# Nanobody substitutions against a putative pterin-4-alpha-carbinolamine dehydratase

Target, a putative pterin-4-alpha-carbinolamine dehydratase from Actinomycetes: MSKRTLLTEDEIAAGLAALPDWQREGGAIRRTAETADFRTAIRVVDQVAEAAEELDHHPDIDIRWRTLTFVLSTHSAGGLTGLDLTMAARIDRSLREA

Starting nanobody, numbered sequentially along its chain: QVKLEESGGGLVQAGGSLRLSCAASERTSDFYSMAWFRQAPGAEREFVAVIDLSGGRTYYADSVKGRFTISRDNAKVTVYLQMNNLKREDTAVYFCAVSTEGYFTILKEDYAYWGQGTQVTVSS

Every structure and every gain, loss or lack of change described here was computed rather than measured.

## CDR3 and CDR2 against the target helices

Trial 1 introduced G102->E in the nanobody's CDR3, and predicted binding was greatly improved. The glycine had only grazed target L85, T86 and A89. The glutamate lay against target T86 and R90 and formed salt bridges with R90 and R93, although binder F104 lost contact with target A14. Pairing a carboxylate with these arginines probably explained the gain. This variant became the working design.

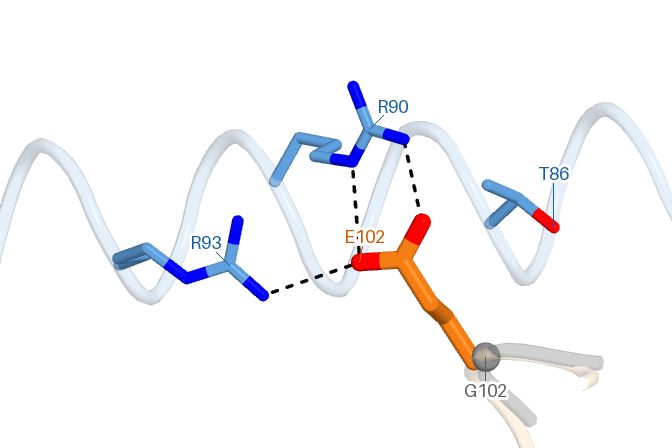
G102->E beside target T86, R90 and R93, with the old residue in gray, the new one in orange and the target's residues in blue. In every panel, a dashed line is a polar contact in that particular model; the description keeps to bonds found in a majority of the models.

In trial 2, R57->K in CDR2 left predicted binding essentially unchanged. Lysine, also long and positively charged, rested on target A18 and P20 as arginine had. The working design kept R57.

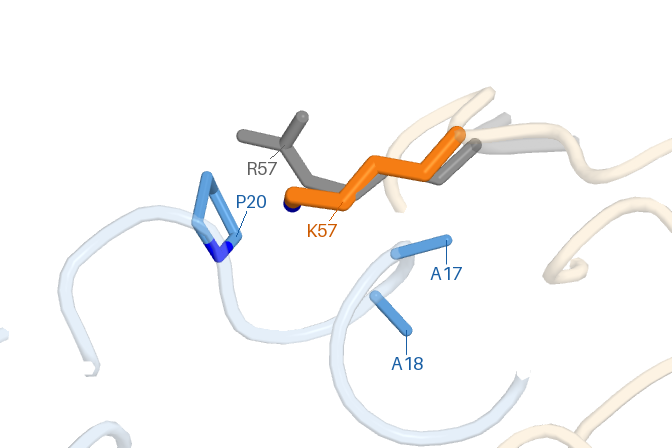
R57->K near target A17, A18 and P20.

Trial 3 combined F104->L and E109->V in CDR3, and the predicted effect was strongly negative. L104 kept the phenylalanine's contact with target A18 and added a backbone-to-backbone hydrogen bond with G15. V109 brushed target K3, whereas E109 had had no stable partner. Elsewhere, binder Y103 gained contact with target T86, but binder Y59 lost A17 and binder E102 no longer lay against T86 and R90. This rearrangement may have been costly, and the pair was discarded.

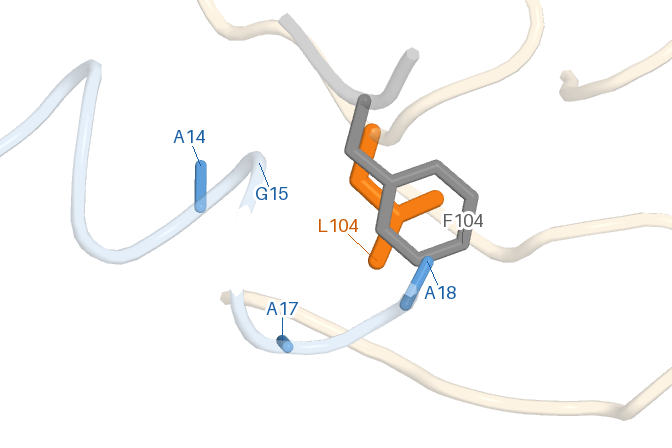
F104->L near target A14, G15, A17 and A18.

F104->W, in trial 4, was expected to reduce affinity sharply. Phenylalanine had rested on target A18, but the tryptophan variant could not be placed reliably. The larger ring may have fitted poorly against this alanine-rich helix, and F104 stayed.

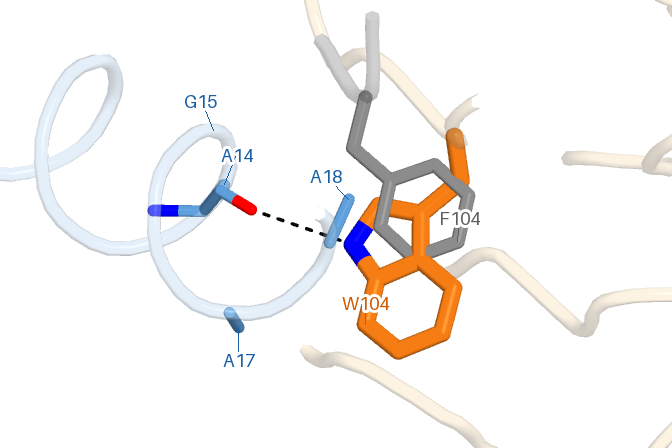
F104->W near target A14, G15, A17 and A18.

Trial 5 paired R57->K with Y59->R in CDR2 and was far inferior by the score. Y59 had covered target A13, A14 and A17, and the variant had no dependable binding position. Since R57->K alone had been neutral, the likelier cause was putting a charge in place of an aromatic ring on these nonpolar residues. Neither substitution was kept.

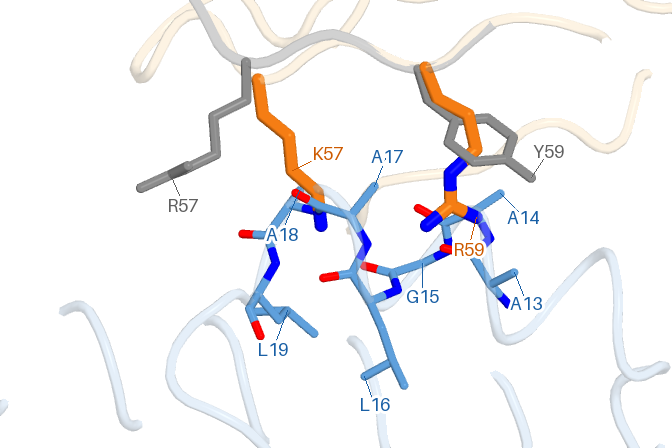
Y59->R and R57->K, laid onto the earlier design's pose, along target A13 to L19.

## Binder position 106 and target D10 and E11

In trial 6, R57->I with I106->R was predicted to impair binding severely. R57 had touched target A18 and P20, and I106 in CDR3 had lain against target D10 and E11. The variant's placement was too uncertain to show new contacts, and it was dropped.

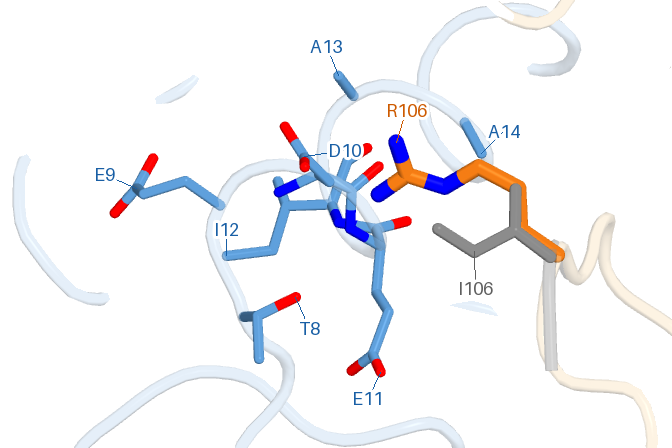
I106->R, laid onto the earlier design's pose, along target T8 to A14.

Trial 7 tested I106->R alone, and predicted binding was greatly reduced, enough for this substitution to account for the preceding result. Arginine still contacted target D10 and E11 but formed no salt bridge, despite their opposite charge. Target T86 also lost contact with binder E102 and gained it with Y103, suggesting that the loop had shifted. The working design retained I106.

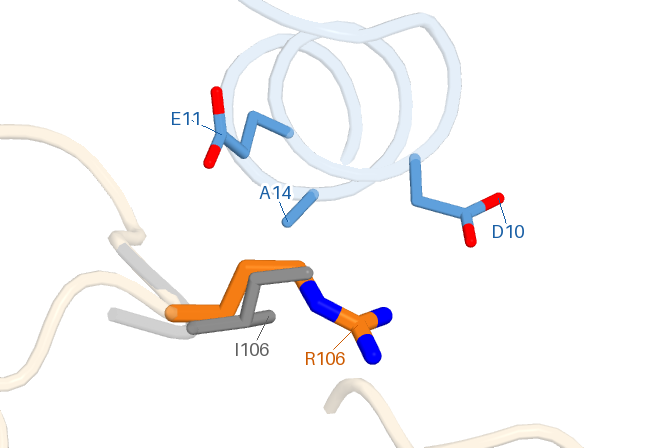
I106->R near target D10, E11 and A14.

The predicted effect of I106->N in trial 8 was negative, so it was not adopted. Asparagine only skimmed target D10, E11 and A14. Both replacements suggested that this site suited a branched hydrophobic side chain, perhaps lying on the nonpolar stems of the acidic residues, better than a polar one.

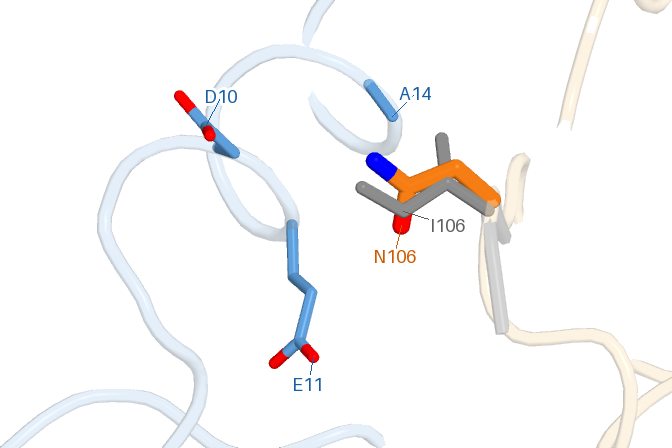
I106->N near target D10, E11 and A14.

## CDR3 and CDR1 around target A18

Trial 9 combined F104->L with D110->N in CDR3 and was expected to enhance affinity. Leucine again kept the contact with target A18 and gained the backbone hydrogen bond to G15, this time without the contact losses of trial 3. Neither aspartate nor asparagine at binder position 110 engaged the target consistently. The gain could not be assigned to either substitution, but it suggested that E109->V had been the liability in trial 3. Both substitutions entered the working design.

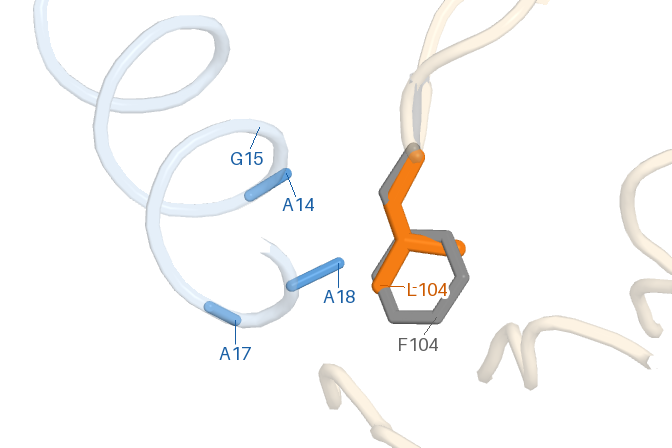
F104->L beside target A14, G15, A17 and A18.

With Y32->D in CDR1, trial 10, predicted binding was about the same. Tyrosine had made only glancing contact with target A18, and aspartate made no lasting contact, so this peripheral position apparently contributed little. Y32 was retained.

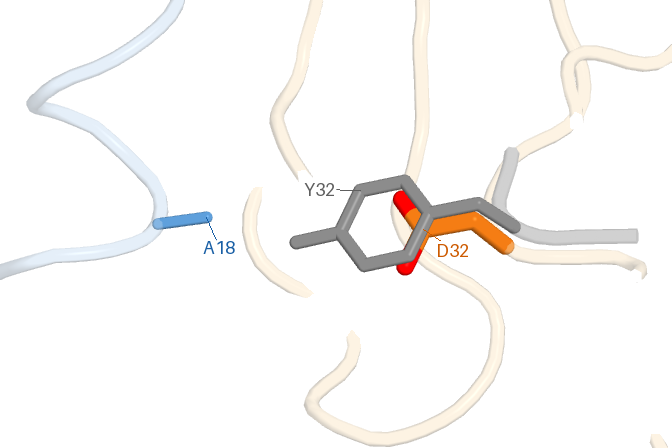
Y32->D near target A18.

## Binder position 102 and the target arginines

In trial 11, E102->D was predicted to impair binding greatly. Aspartate kept the contact with target T86 and the salt bridge to R90, but it no longer lay against R90 or paired with R93. Being one methylene shorter, it probably lacked the necessary reach despite carrying the same charge. E102 stayed.

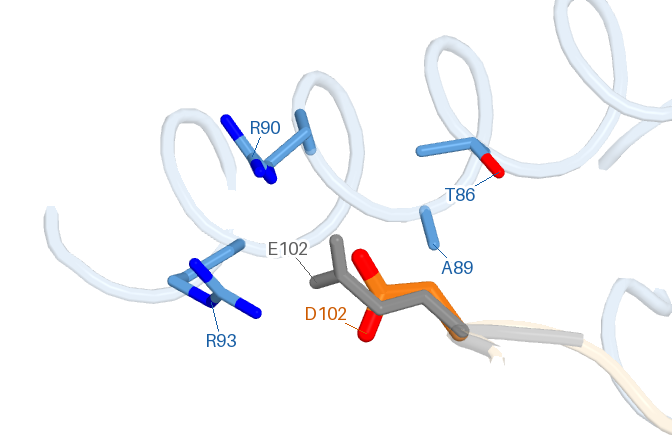
E102->D near target T86, A89, R90 and R93.

Trial 12 introduced E102->K and L104->Q, with a strongly negative predicted effect. No reliable complex emerged, and the pair was rejected. Lysine would bring a positive charge toward target R90 and R93, and glutamine a polar amide to leucine's place on target A18. Either could have contributed.

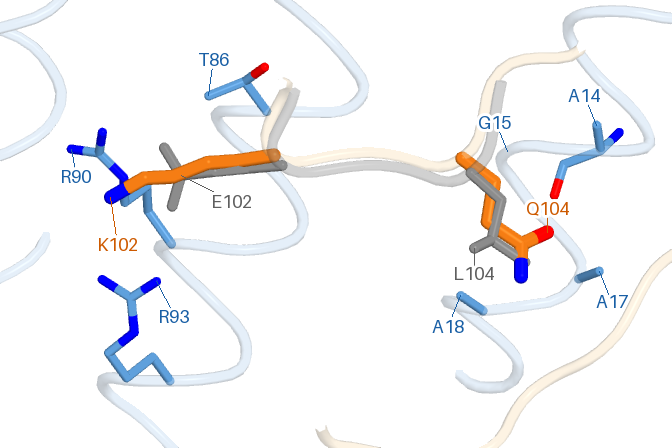
L104->Q and E102->K, laid onto the earlier design's pose, near target A14, G15, A17, A18, T86, R90 and R93.

E102->S with N110->E, in trial 13, greatly reduced predicted binding. Serine only grazed target T86 and A89, and the salt bridges to the arginines disappeared. Binder position 110 remained without a stable partner. A new salt bridge between binder E101 and target K3 evidently did not compensate. The lost arginine pairing was a plausible cause, though not isolated, and neither substitution was carried forward.

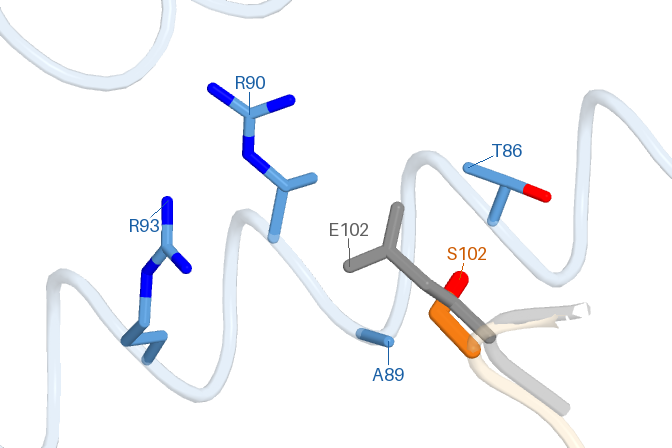
E102->S near target T86, A89, R90 and R93.

## CDR2 and CDR3 across the helical face

Trial 14 combined R57->F and L104->Y and was expected to reduce affinity greatly. R57 and L104 had both touched target A18, and the variant with aromatic rings at these positions could not be positioned with confidence. Crowding was one possible reason. The working design stood.

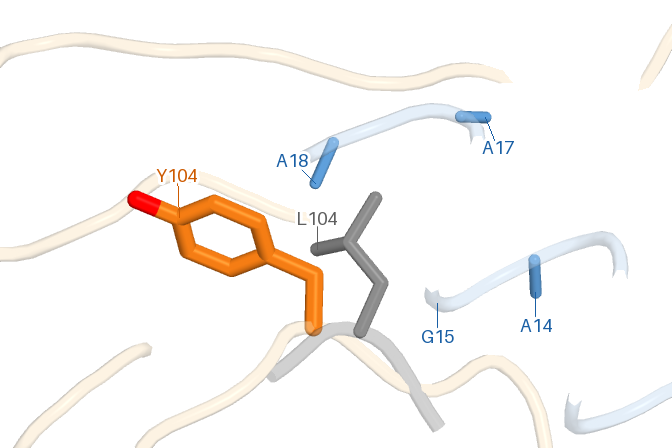
L104->Y near target A14, G15, A17 and A18.

In trial 15, T58->R in CDR2 with L104->Y was far inferior by the score and was set aside. Threonine's slight contact with target A17 was lost. Tyrosine still rested on target A18 but lacked the backbone hydrogen bond to G15. Its presence in both this trial and the previous one cast suspicion on it, although it was never tested alone.

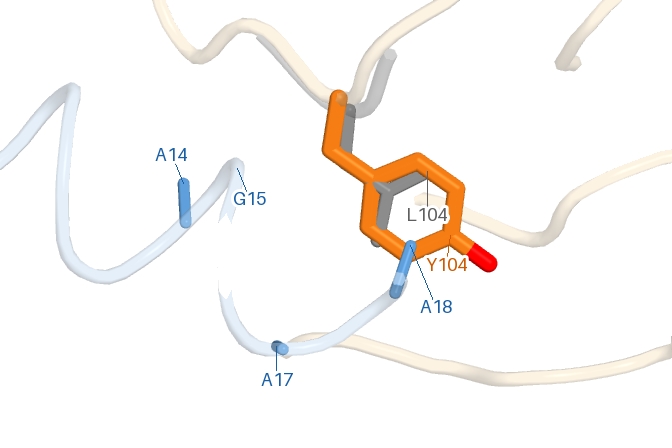
L104->Y beside target A14, G15, A17 and A18.

Predicted binding was sharply reduced by E102->T in trial 16. Like serine, threonine made only marginal contact with target T86 and A89 and no salt bridge to R90 or R93. A short, neutral side chain apparently could not stand in for glutamate, which was retained.

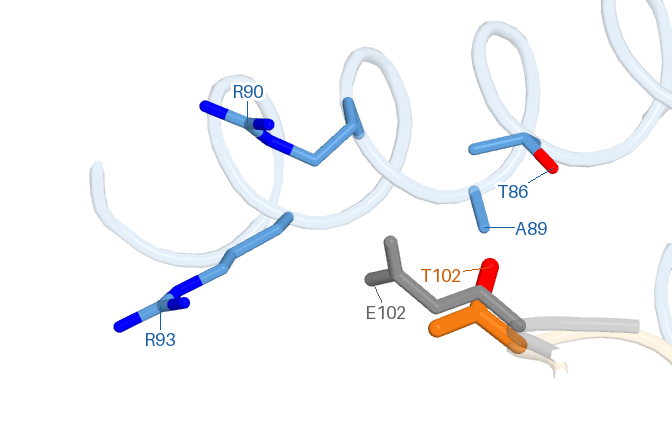
E102->T near target T86, A89, R90 and R93.

Trial 17 paired R57->L with the reversion L104->F, and the predicted effect was negative. L57 preserved the contacts with target A18 and P20. F104 spread over target A14, A17 and A18 but lost the hydrogen bond to G15. That bond may have been worth more than the broader contact, although the loss of arginine could also have mattered. The pair was not kept.

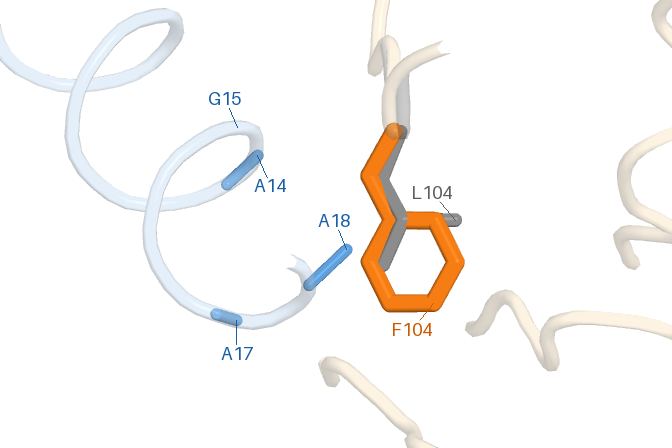
L104->F near target A14, G15, A17 and A18.

## The final complex

The best design came from trial 9 and carried G102->E, F104->L and D110->N. Its predicted binding was greatly improved over the start, and its interface was modelled with confidence.

Final sequence: QVKLEESGGGLVQAGGSLRLSCAASERTSDFYSMAWFRQAPGAEREFVAVIDLSGGRTYYADSVKGRFTISRDNAKVTVYLQMNNLKREDTAVYFCAVSTEEYLTILKENYAYWGQGTQVTVSS

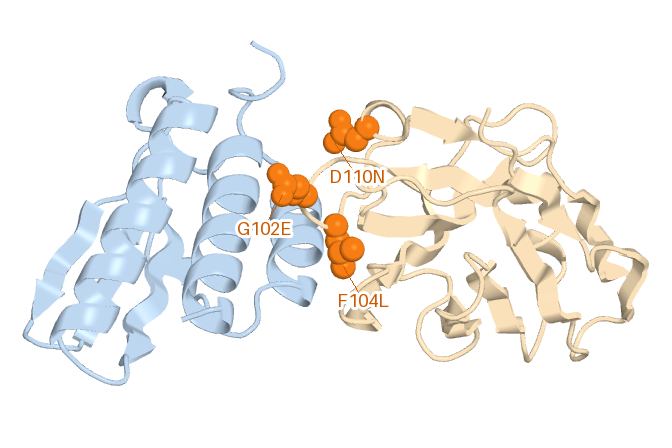
The whole final complex, with the target in pale blue, the binder in pale orange and the side chains that differ from the start as orange spheres.

## What this target wants from a binder

Above all, the predictions favored glutamate at binder position 102, long enough to pair with target R90 and R93. The rest of the interface favored mainly nonpolar contact: binder Y59 on target A13, A14 and A17, I106 on D10 and E11, and L104 on A18, with a backbone hydrogen bond to G15. Leucine's advantage at 104 appeared only alongside N110. Binder Y103 on target G82 and L85, and L107 on E11, completed the CDR3 interface but were never varied. At the edge, binder position 57 accepted arginine or lysine against target A18 and P20, and position 32 tolerated aspartate.

The predictions disfavored shorter or uncharged residues at binder position 102, tryptophan at 104, and arginine or asparagine at 106. Evidence from paired substitutions also argued, less firmly, against arginine at 59, lysine at 102, tyrosine at 104 and valine at 109.